# Design review: an antibody Fv against a Sinorhizobium DUF1344 protein

The target is a DUF1344 domain-containing protein from Sinorhizobium.

Target sequence: MSTFVKSTVLAVFIGFGAGAASAATVSGTIEHVYPRHHTIMLNDHLFRMSTRAFDSARMRRGEAVRVTYHWRHGHRWATEIRSV

Starting Fv, numbered sequentially along each chain: VH: EVQLQESGPSLVKPSQTLSLTCSVTGDTIDQRMWSWIRKFPGNKLEYMGYIEEDDNTSYHPSLKSRISITRDTSKNQYYLQLNSVTTEDTATYYCASNGGEVWGAGTTVTVSS VL: DIVLTQSPATLSVTPGDSVSLSCRASQSVGLFLHWYQQKSHESPRLLIKYASTRESGIPSRFSGSGSGTDFTLSINSVETEDFGMYFCQQFDDSPWTFGGGTKLEIK

Modelled complex:
């Protein structure tokens, strides 16, 4: 189970062995927020997330973030978003 | 930059297994999503399936009983196996990254006696 | 399966014309629609992702619009290198499907 976290503090990412963590991270500025789809556009890619995570994150266009995600069902799924 | 290249036979007999290899450079295949797509004569495209992180696969329902997509991370390659082919499997086969962001050059496979 | 219907099947134009290609889905696919170009003897090339986001390196004369069921690819001032096939593809619901294509050809 992934915990969705939004923070103004440093990103939690990759320190793990390659085989133990399949998540990747990317940094950028939120270009769009699509509430009906529980997605954001970052670096010209859509990142999906659970309804609970989307509602709790309160993301805004223009916010600088670091996103941790993995591929599931053919989409990029965000598991963490942190303010940077 | 990511590059993909298909390899395998250009001619396969009916009832045999079609086996294709996609060799990937510029990225590692243990992450993200890696697909097989084919184009039939007449410009019809079909999304055959994909393998993604943790060896999760998804296959087109009409192919599910005879398709297998696997990978070998030590060679940075992933594979298509299509069992029990018929002439209707004659197509150009493409490998592609992330569902279609980058495509291989394609390899044409003819199924014929 | 979600059916994508592309129209017209063939579009004959003179270089410099502006054109619009239609893709209609049998049910909503939200924003999960891509547009590809395939020229003779080449593999498909991603042009527009997520209905309206231009892929890096694609000329600004290409643009996409729409959401849900009705999508449009627009080419402002067609150039000679633009002739070829154009496909839409949905990836909202399995199985992922392509449209039948529009052939853009010189008049």
């Amino acid at each position: 189970m992934s915990t969705f976290v939004k923070s103004t503090v440093l990103a939690v990412f990759i320190g793990f062995g390659a085989g133990a963590a399949s998540a990747a991270t990317v940094s950028g500025t939120i270009e769009h927020v699509y509430p009906r789809h529980h997605t954001i556009m970052l670096n010209d890619h859509l990142f999906r997330m659970s309804t609970r995570a989307f509602d709790s994150a309160r993301m805004r266009r223009g916010e600088a973030v670091r996103v941790t995600y993995h591929w599931r069902h053919g989409h990029r799924w965000a598991t963490e978003i942190r303010s940077v | 930059e990511v590059q993909l290249q298909e390899s395998g036979p250009s001619l396969v007999k009916p009832s045999q297994t079609l086996s294709l290899t996609c060799s990937v450079t510029g990225d590692t295949i243990d992450q993200r999503m890696w697909s097989w797509i084919r184009k039939f004569p007449g410009n019809k495209l079909e999304y055959m399936g994909y393998i993604e992180e943790d060896d999760n696969t998804s296959y087109h329902p009409s192919l599910k009983s005879r398709i297998s997509i696997t990978r070998d991370t030590s060679k940075n390659q992933y594979y298509l196996q299509l069992n029990s082919v018929t002439t209707e499997d004659t197509a150009t086969y493409y490998c592609a990254s992330n569902g279609g962001e980058v495509w291989g050059a394609g390899t044409t496979v003819t199924v014929s006696s | 399966d979600i059916v994508l219907t592309q129209s017209p099947a063939t579009l004959s134009v003179t270089p410099g014309d502006s054109v619009s290609l239609s893709c209609r889905a049998s049910q909503s696919v939200g924003l999960f629609l891509h547009w590809y170009q395939q020229k003779s003897h080449e593999s498909p090339r991603l042009l527009i992702k997520y209905a309206s986001t231009r892929e890096s390196g694609i000329p600004s004369r290409f643009s996409g619009s729409g959401s849900g069921t009705d999508f449009t690819l627009s080419i402002n001032s067609v150039e000679t290198e633009d002739f070829g096939m154009y496909f839409c593809q949905q990836f909202d619901d399995s199985p992922w499907t392509f449209g039948g294509g529009t052939k853009l050809e010189i008049k």

Every structure and outcome here is a computed prediction, and none rests on a measurement.

## Light S94D

With light S94D, computed binding stays about level, and the starting design remains the baseline. Neither serine nor aspartate at this CDR-L3 position keeps hold of the target, which may be why the added charge matters so little. Heavy Tyr50 picks up a contact with target His73, without evident benefit.

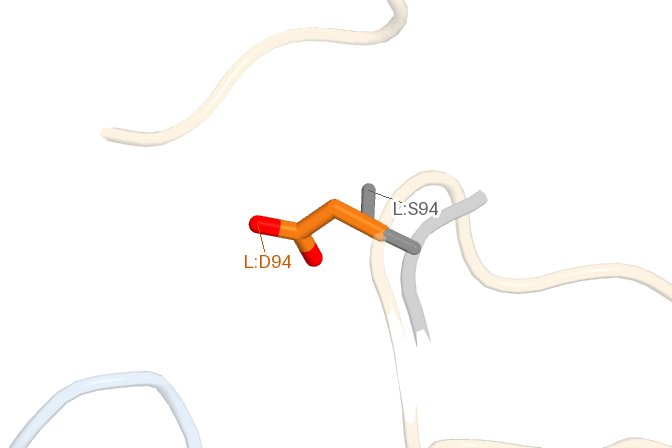
Light S94D, with the old side chain in gray and the new in orange; target residues, blue in close-ups, are too distant to appear here. The close-ups each come from a single predicted structure, whose polar contacts are dashed; the discussion ignores those that don't recur across predictions.

## Heavy E52L

Heavy E52L sends computed binding down. In the baseline, heavy Glu52 of CDR-H2 lies against target Arg72 and hydrogen-bonds to the backbone of target His73 and Gly74. A leucine side chain cannot make those bonds, which is a plausible cause, although the mutant's pose is too uncertain to show what replaces them.

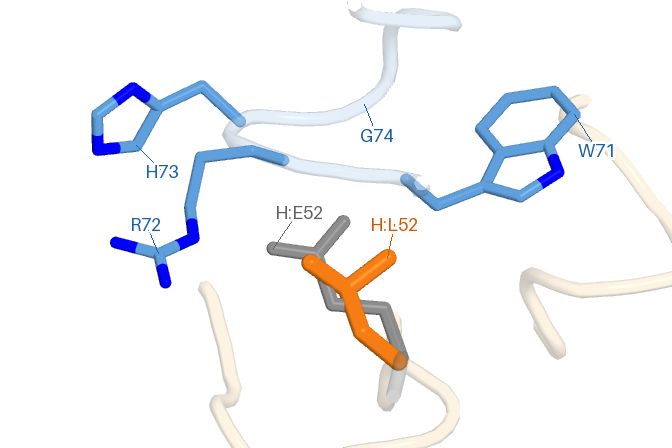
Heavy E52L, laid onto the earlier design's pose, with target Trp71, Arg72, His73 and Gly74.

## Light T53E

For light T53E, computed binding goes down sharply. Light Thr53, in CDR-L2, rests against target Asp44. The mutant cannot be placed reliably on the target, but a longer, negatively charged side chain beside that aspartate could bring both crowding and repulsion.

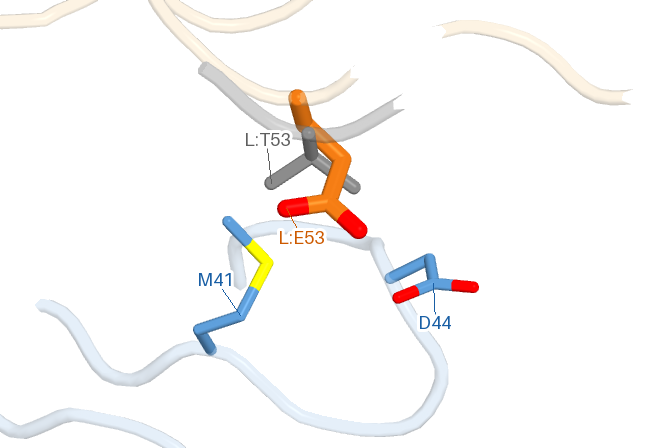
Light T53E, shown with target Met41 and Asp44.

## Heavy E53D/light L31P

The double mutant heavy E53D/light L31P takes computed binding up and becomes the baseline. In CDR-H2, the shorter heavy Asp53 does what the glutamate does, touching target Ser22, His70 and Trp71 and hydrogen-bonding to the Trp71 backbone. In CDR-L1, light Pro31 keeps the leucine's contacts with target Tyr34 and Leu46 and adds target His37.

Nearby, light Phe32 now reaches target His37 and Thr39, and light Asp92 forms a salt bridge with target Arg48. Proline restricts the backbone and may settle the loop into a better fit, but neither mutation is tested alone, so the gain belongs to the pair.

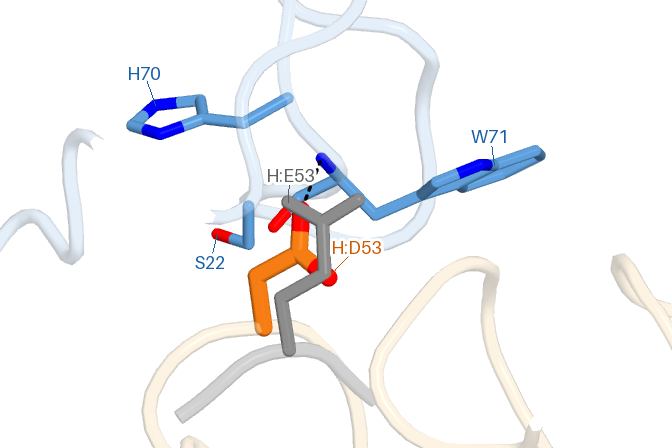
Heavy E53D, shown with target Ser22, His70 and Trp71.

## Heavy E52T

With heavy E52T, computed binding goes down. In the new baseline, heavy Glu52 lies against target Trp71 and Arg72 and hydrogen-bonds to the target backbone from Arg72 through Gly74. Threonine retains only the Trp71 contact, probably because it is too short to reach that backbone. Heavy Arg32 gains a contact with target Trp71, but heavy Asp53 lets go of that residue, and light Pro31 leaves target His37.

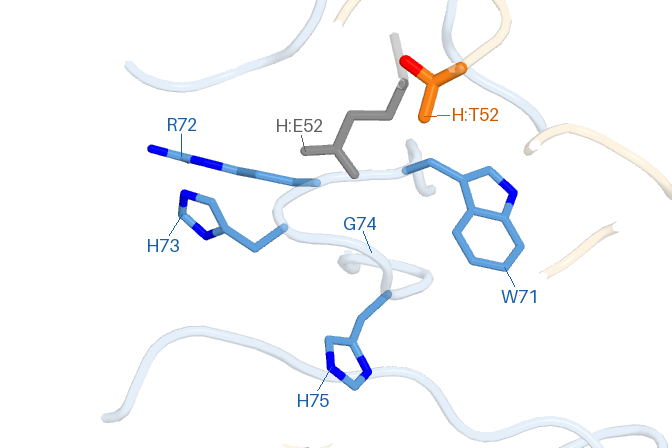
Heavy E52T beside the target stretch from Trp71 to His75.

## Heavy Y50E/N56D

Heavy Y50E/N56D, both in CDR-H2, drives computed binding far down. In the baseline, heavy Tyr50 sits against target Gly74 and hydrogen-bonds to its backbone, while heavy Asn56 only grazes target Arg72. No dependable pose emerges for the mutant. Losing the tyrosine may hurt, as may adding more negative charge to an already acidic loop, and the two effects cannot be separated here.

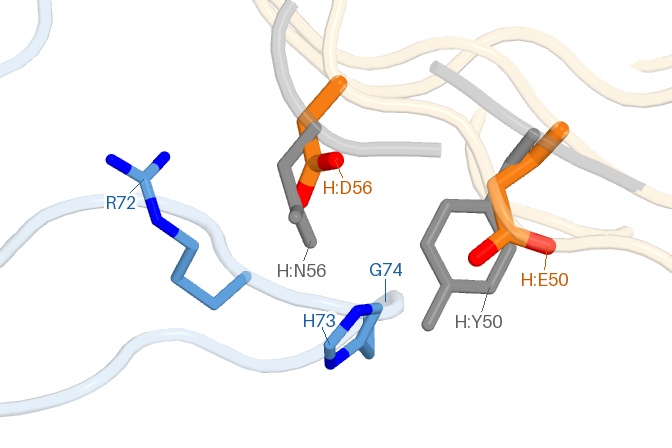
Heavy Y50E/N56D, shown with target Arg72, His73 and Gly74.

## Heavy Y50L

When heavy Y50L is made alone, computed binding goes down. Leucine just brushes target Gly74 and has no hydroxyl for the backbone hydrogen bond. Glycine leaves its backbone exposed, so a flat ring with a polar tip seems the better partner. On the light chain, Asp92 gains hydrogen bonds to target His37 and Arg48, while light Pro31 loses target His37 and light Lys49 loses target Asp44.

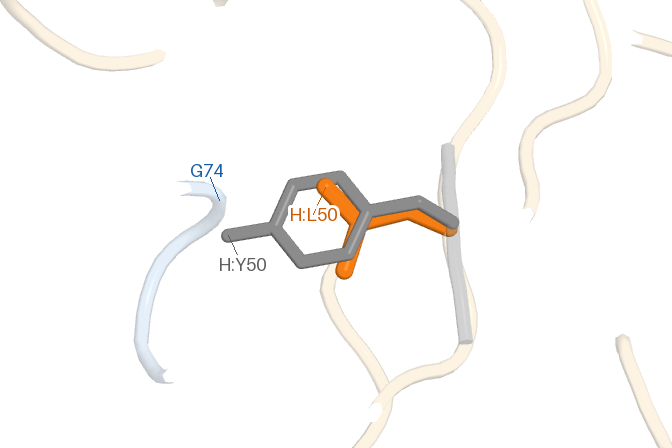
Heavy Y50L near target Gly74, with the old binder laid onto the new pose.

## Heavy E52L on the heavy E53D/light L31P baseline

Heavy E52L, repeated on this baseline, again brings computed binding down. This time the contacts can be read: leucine touches only target Trp71, and the glutamate's backbone hydrogen bonds are gone. As with threonine, heavy Asp53 loses target Trp71 and light Pro31 loses target His37. New contacts from heavy Arg32, light Gly30 and light Asp92 do not compensate, suggesting that this position needs polar reach.

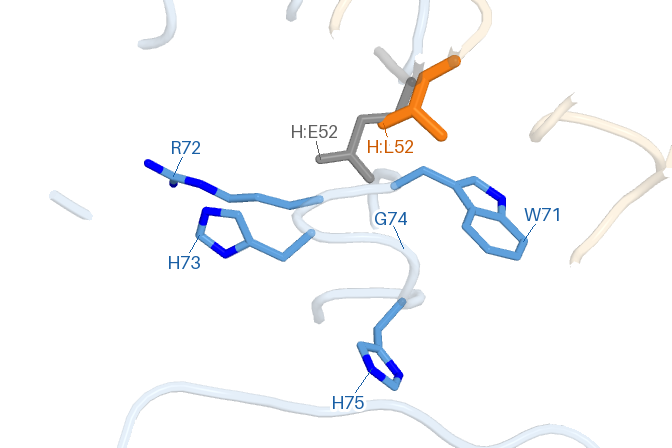
Heavy E52L beside target Trp71, Arg72, His73, Gly74 and His75.

## Heavy Y50N/light G30T

In the mutant heavy Y50N/light G30T, computed binding goes down. Heavy Asn50 is polar but apparently too short to reach target Gly74, and it makes no lasting target contact. In CDR-L1, light Gly30 only skims target His37, whereas light Thr30 hydrogen-bonds to it through its own backbone; light Pro31 meanwhile loses that histidine. The result agrees with the other replacements of heavy Tyr50, though the light mutation's share is unknown.

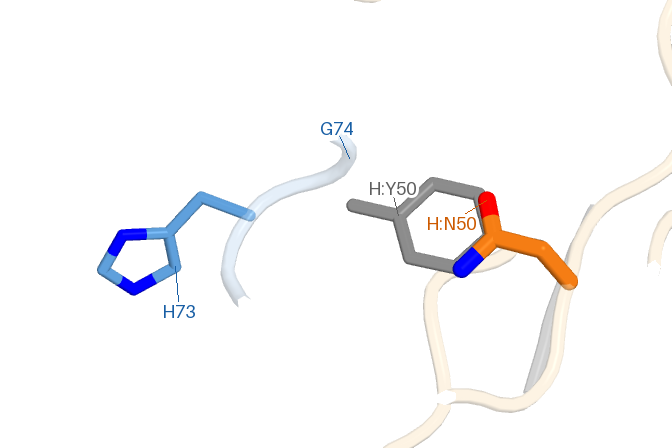
Heavy Y50N, shown with target His73 and Gly74.

## Light D92H

Light D92H moves computed binding up and is carried into the baseline. In CDR-L3, light Asp92 forms a salt bridge with target Arg48, whereas the histidine makes only glancing contact with target His37 and Arg48. The contacts do not explain the gain, but they do show that a modelled salt bridge can be dispensable.

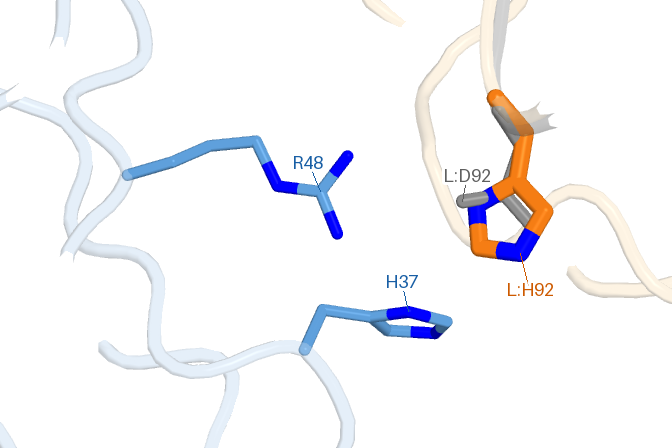
Light D92H, shown with target His37 and Arg48.

## Heavy W34Q

With heavy W34Q, computed binding goes up, and this mutant becomes the baseline. Neither tryptophan nor glutamine at this CDR-H1 position has a stable contact with the target, so the effect is probably indirect. Heavy Gln31 now touches target Ala24 and hydrogen-bonds through its own backbone to target Trp71. Heavy Asp53 gives up target Ser22 and gains a salt bridge with target Arg72. Removing a bulky ring may let the neighbouring loops resettle.

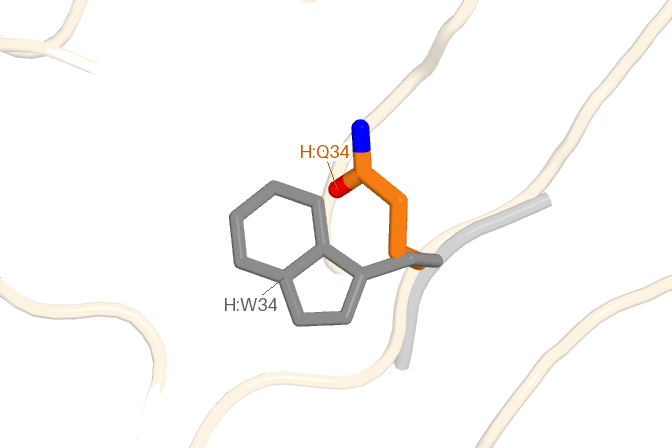
Heavy W34Q, with no target residue near enough to be drawn.

## Heavy N98V

Heavy N98V pushes computed binding steeply down. Heavy Asn98 of CDR-H3 lies against target Trp71, while valine finds no lasting target contact. Heavy Gln31 and Glu52 also lose their hold on that tryptophan, and heavy Gln31 leaves target Ala24. The branched, nonpolar side chain may unsettle the whole arrangement around target Trp71. New contacts from heavy Tyr50 to target His73 and from light Gly30 to target His37 do not make up for it.

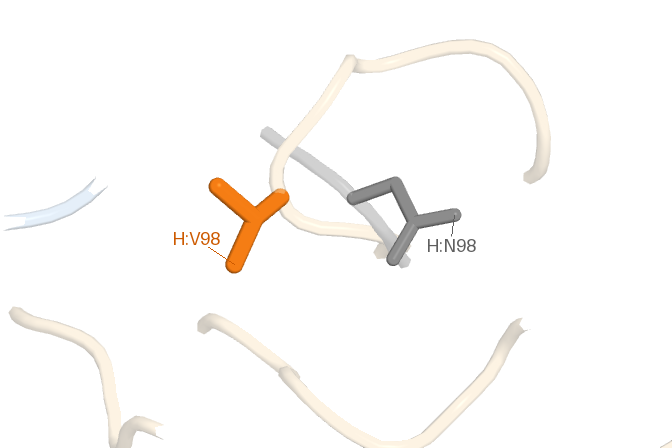
Heavy N98V, with the old binder laid onto the new pose and no target residue close enough to show.

## Heavy S58W

Heavy S58W leaves computed binding essentially unchanged and is not carried forward. Neither the small serine nor the much larger tryptophan engages the target from this end of CDR-H2. Extra aromatic surface appears to add nothing when it has no partner.

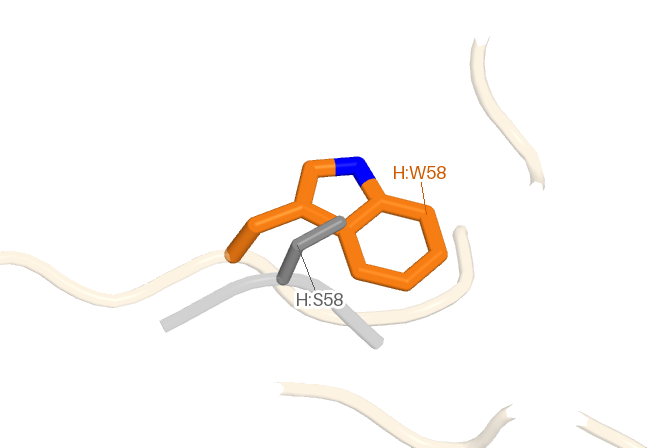
Heavy S58W, with no target residue within drawing range.

## Heavy E52L/light P31I

For heavy E52L/light P31I, computed binding goes down. Heavy Leu52 stays against target Trp71 and Arg72 but lacks the hydrogen bonds to the backbone of target His73 and Gly74. Heavy Asp53 and Asp54 also lose their salt bridges to target Arg72. Light Ile31 keeps target Tyr34 and Leu46 but, like the original leucine, misses target His37. Since heavy E52L is unfavorable alone on earlier baselines, this pair cannot establish a separate cost for the isoleucine.

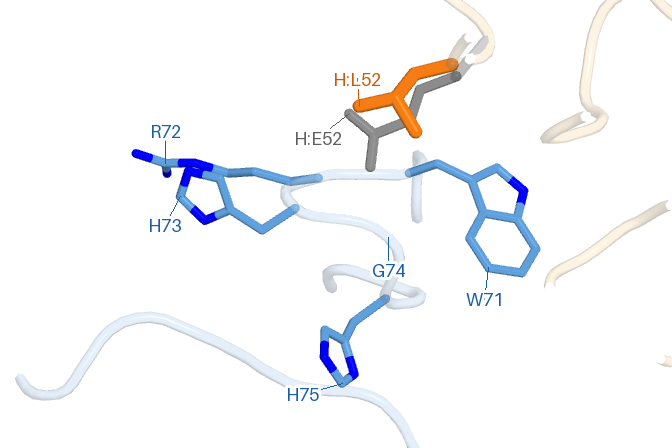
Heavy E52L, shown with target residues Trp71 through His75.

## Light F32H

Light F32H takes computed binding down by a large margin. Light Phe32, in CDR-L1, contacts target His37, Leu46, Arg48 and His75, and the histidine keeps only the last of these. Neighbouring light Pro31 also loses target Tyr34. The smaller, more polar ring is probably a poor match for a patch that includes the hydrophobic side chain of target Leu46.

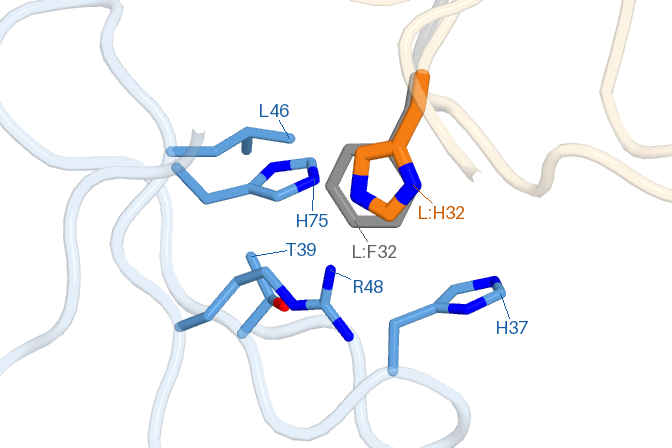
Light F32H among target His37, Thr39, Leu46, Arg48 and His75.

## Light Y50R

With light Y50R, computed binding goes far down. Light Tyr50 of CDR-L2 lies across target Met41, His45 and Leu46. Arginine keeps the methionine and leucine but trades the histidine for target Asp44, with which it makes a salt bridge and a backbone hydrogen bond. Light Lys49 also pairs with that aspartate, and light Phe32 gains target Thr39.

Against these gains, light Glu55 comes close to the like charge of target Asp44, heavy Glu101 loses its hydrogen bond to target His45, and light Pro31 loses target His37 and Leu46. The new charge pairs seem to come at the expense of the surrounding fit.

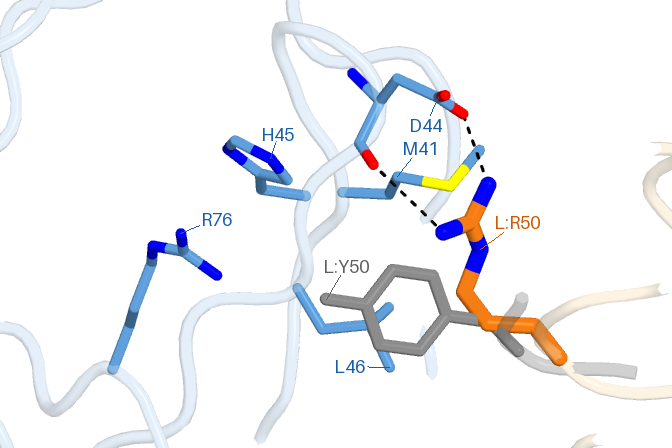
Light Y50R, shown with target Met41, Asp44, His45, Leu46 and Arg76.

## Heavy W34Q/E53D with light L31P/D92H

The best design overall carries heavy W34Q/E53D and light L31P/D92H. Its computed binding is far up on that of the starting Fv, and its interface is predicted with confidence.

Final sequence: VH: EVQLQESGPSLVKPSQTLSLTCSVTGDTIDQRMQSWIRKFPGNKLEYMGYIEDDDNTSYHPSLKSRISITRDTSKNQYYLQLNSVTTEDTATYYCASNGGEVWGAGTTVTVSS VL: DIVLTQSPATLSVTPGDSVSLSCRASQSVGPFLHWYQQKSHESPRLLIKYASTRESGIPSRFSGSGSGTDFTLSINSVETEDFGMYFCQQFHDSPWTFGGGTKLEIK

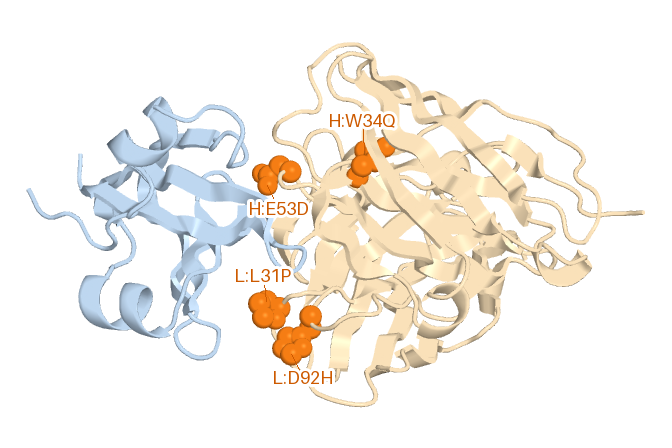
The whole final complex, with the target in pale blue, the binder in pale orange and the side chains that differ from the start as orange spheres.

## What this target wants from a binder

The predictions favor a heavy chain that surrounds target Trp71 and hydrogen-bonds to the target backbone from there to Gly74. This calls for the long carboxylate of heavy Glu52, the ring and hydroxyl of heavy Tyr50, and the small polar side chain of heavy Asn98. Heavy Asp53 and Asp54 supply negative charge for target Arg72. Heavy Gln31 and Met33 also meet target Trp71, and heavy Glu101 engages target His45 and Arg76, though these positions and heavy Asp54 are untested by mutation.

On the light chain, the predictions favor aromatic rings at Phe32 and Tyr50, both against target Leu46, and the small, neutral light Thr53 beside target Asp44. Light Pro31 is favored in combination with heavy Asp53. Light His92 and heavy Gln34 each raise computed binding with little or no direct contact, so positions bordering the interface deserve attention too.

The predictions weigh against shortening heavy Glu52 or making it nonpolar, replacing the ring of heavy Tyr50, light Tyr50 or light Phe32, putting valine at heavy position 98, and placing an acid beside target Asp44. They also discourage judging a mutation by its salt bridges: computed binding goes up when light D92H removes one and far down when light Y50R adds one.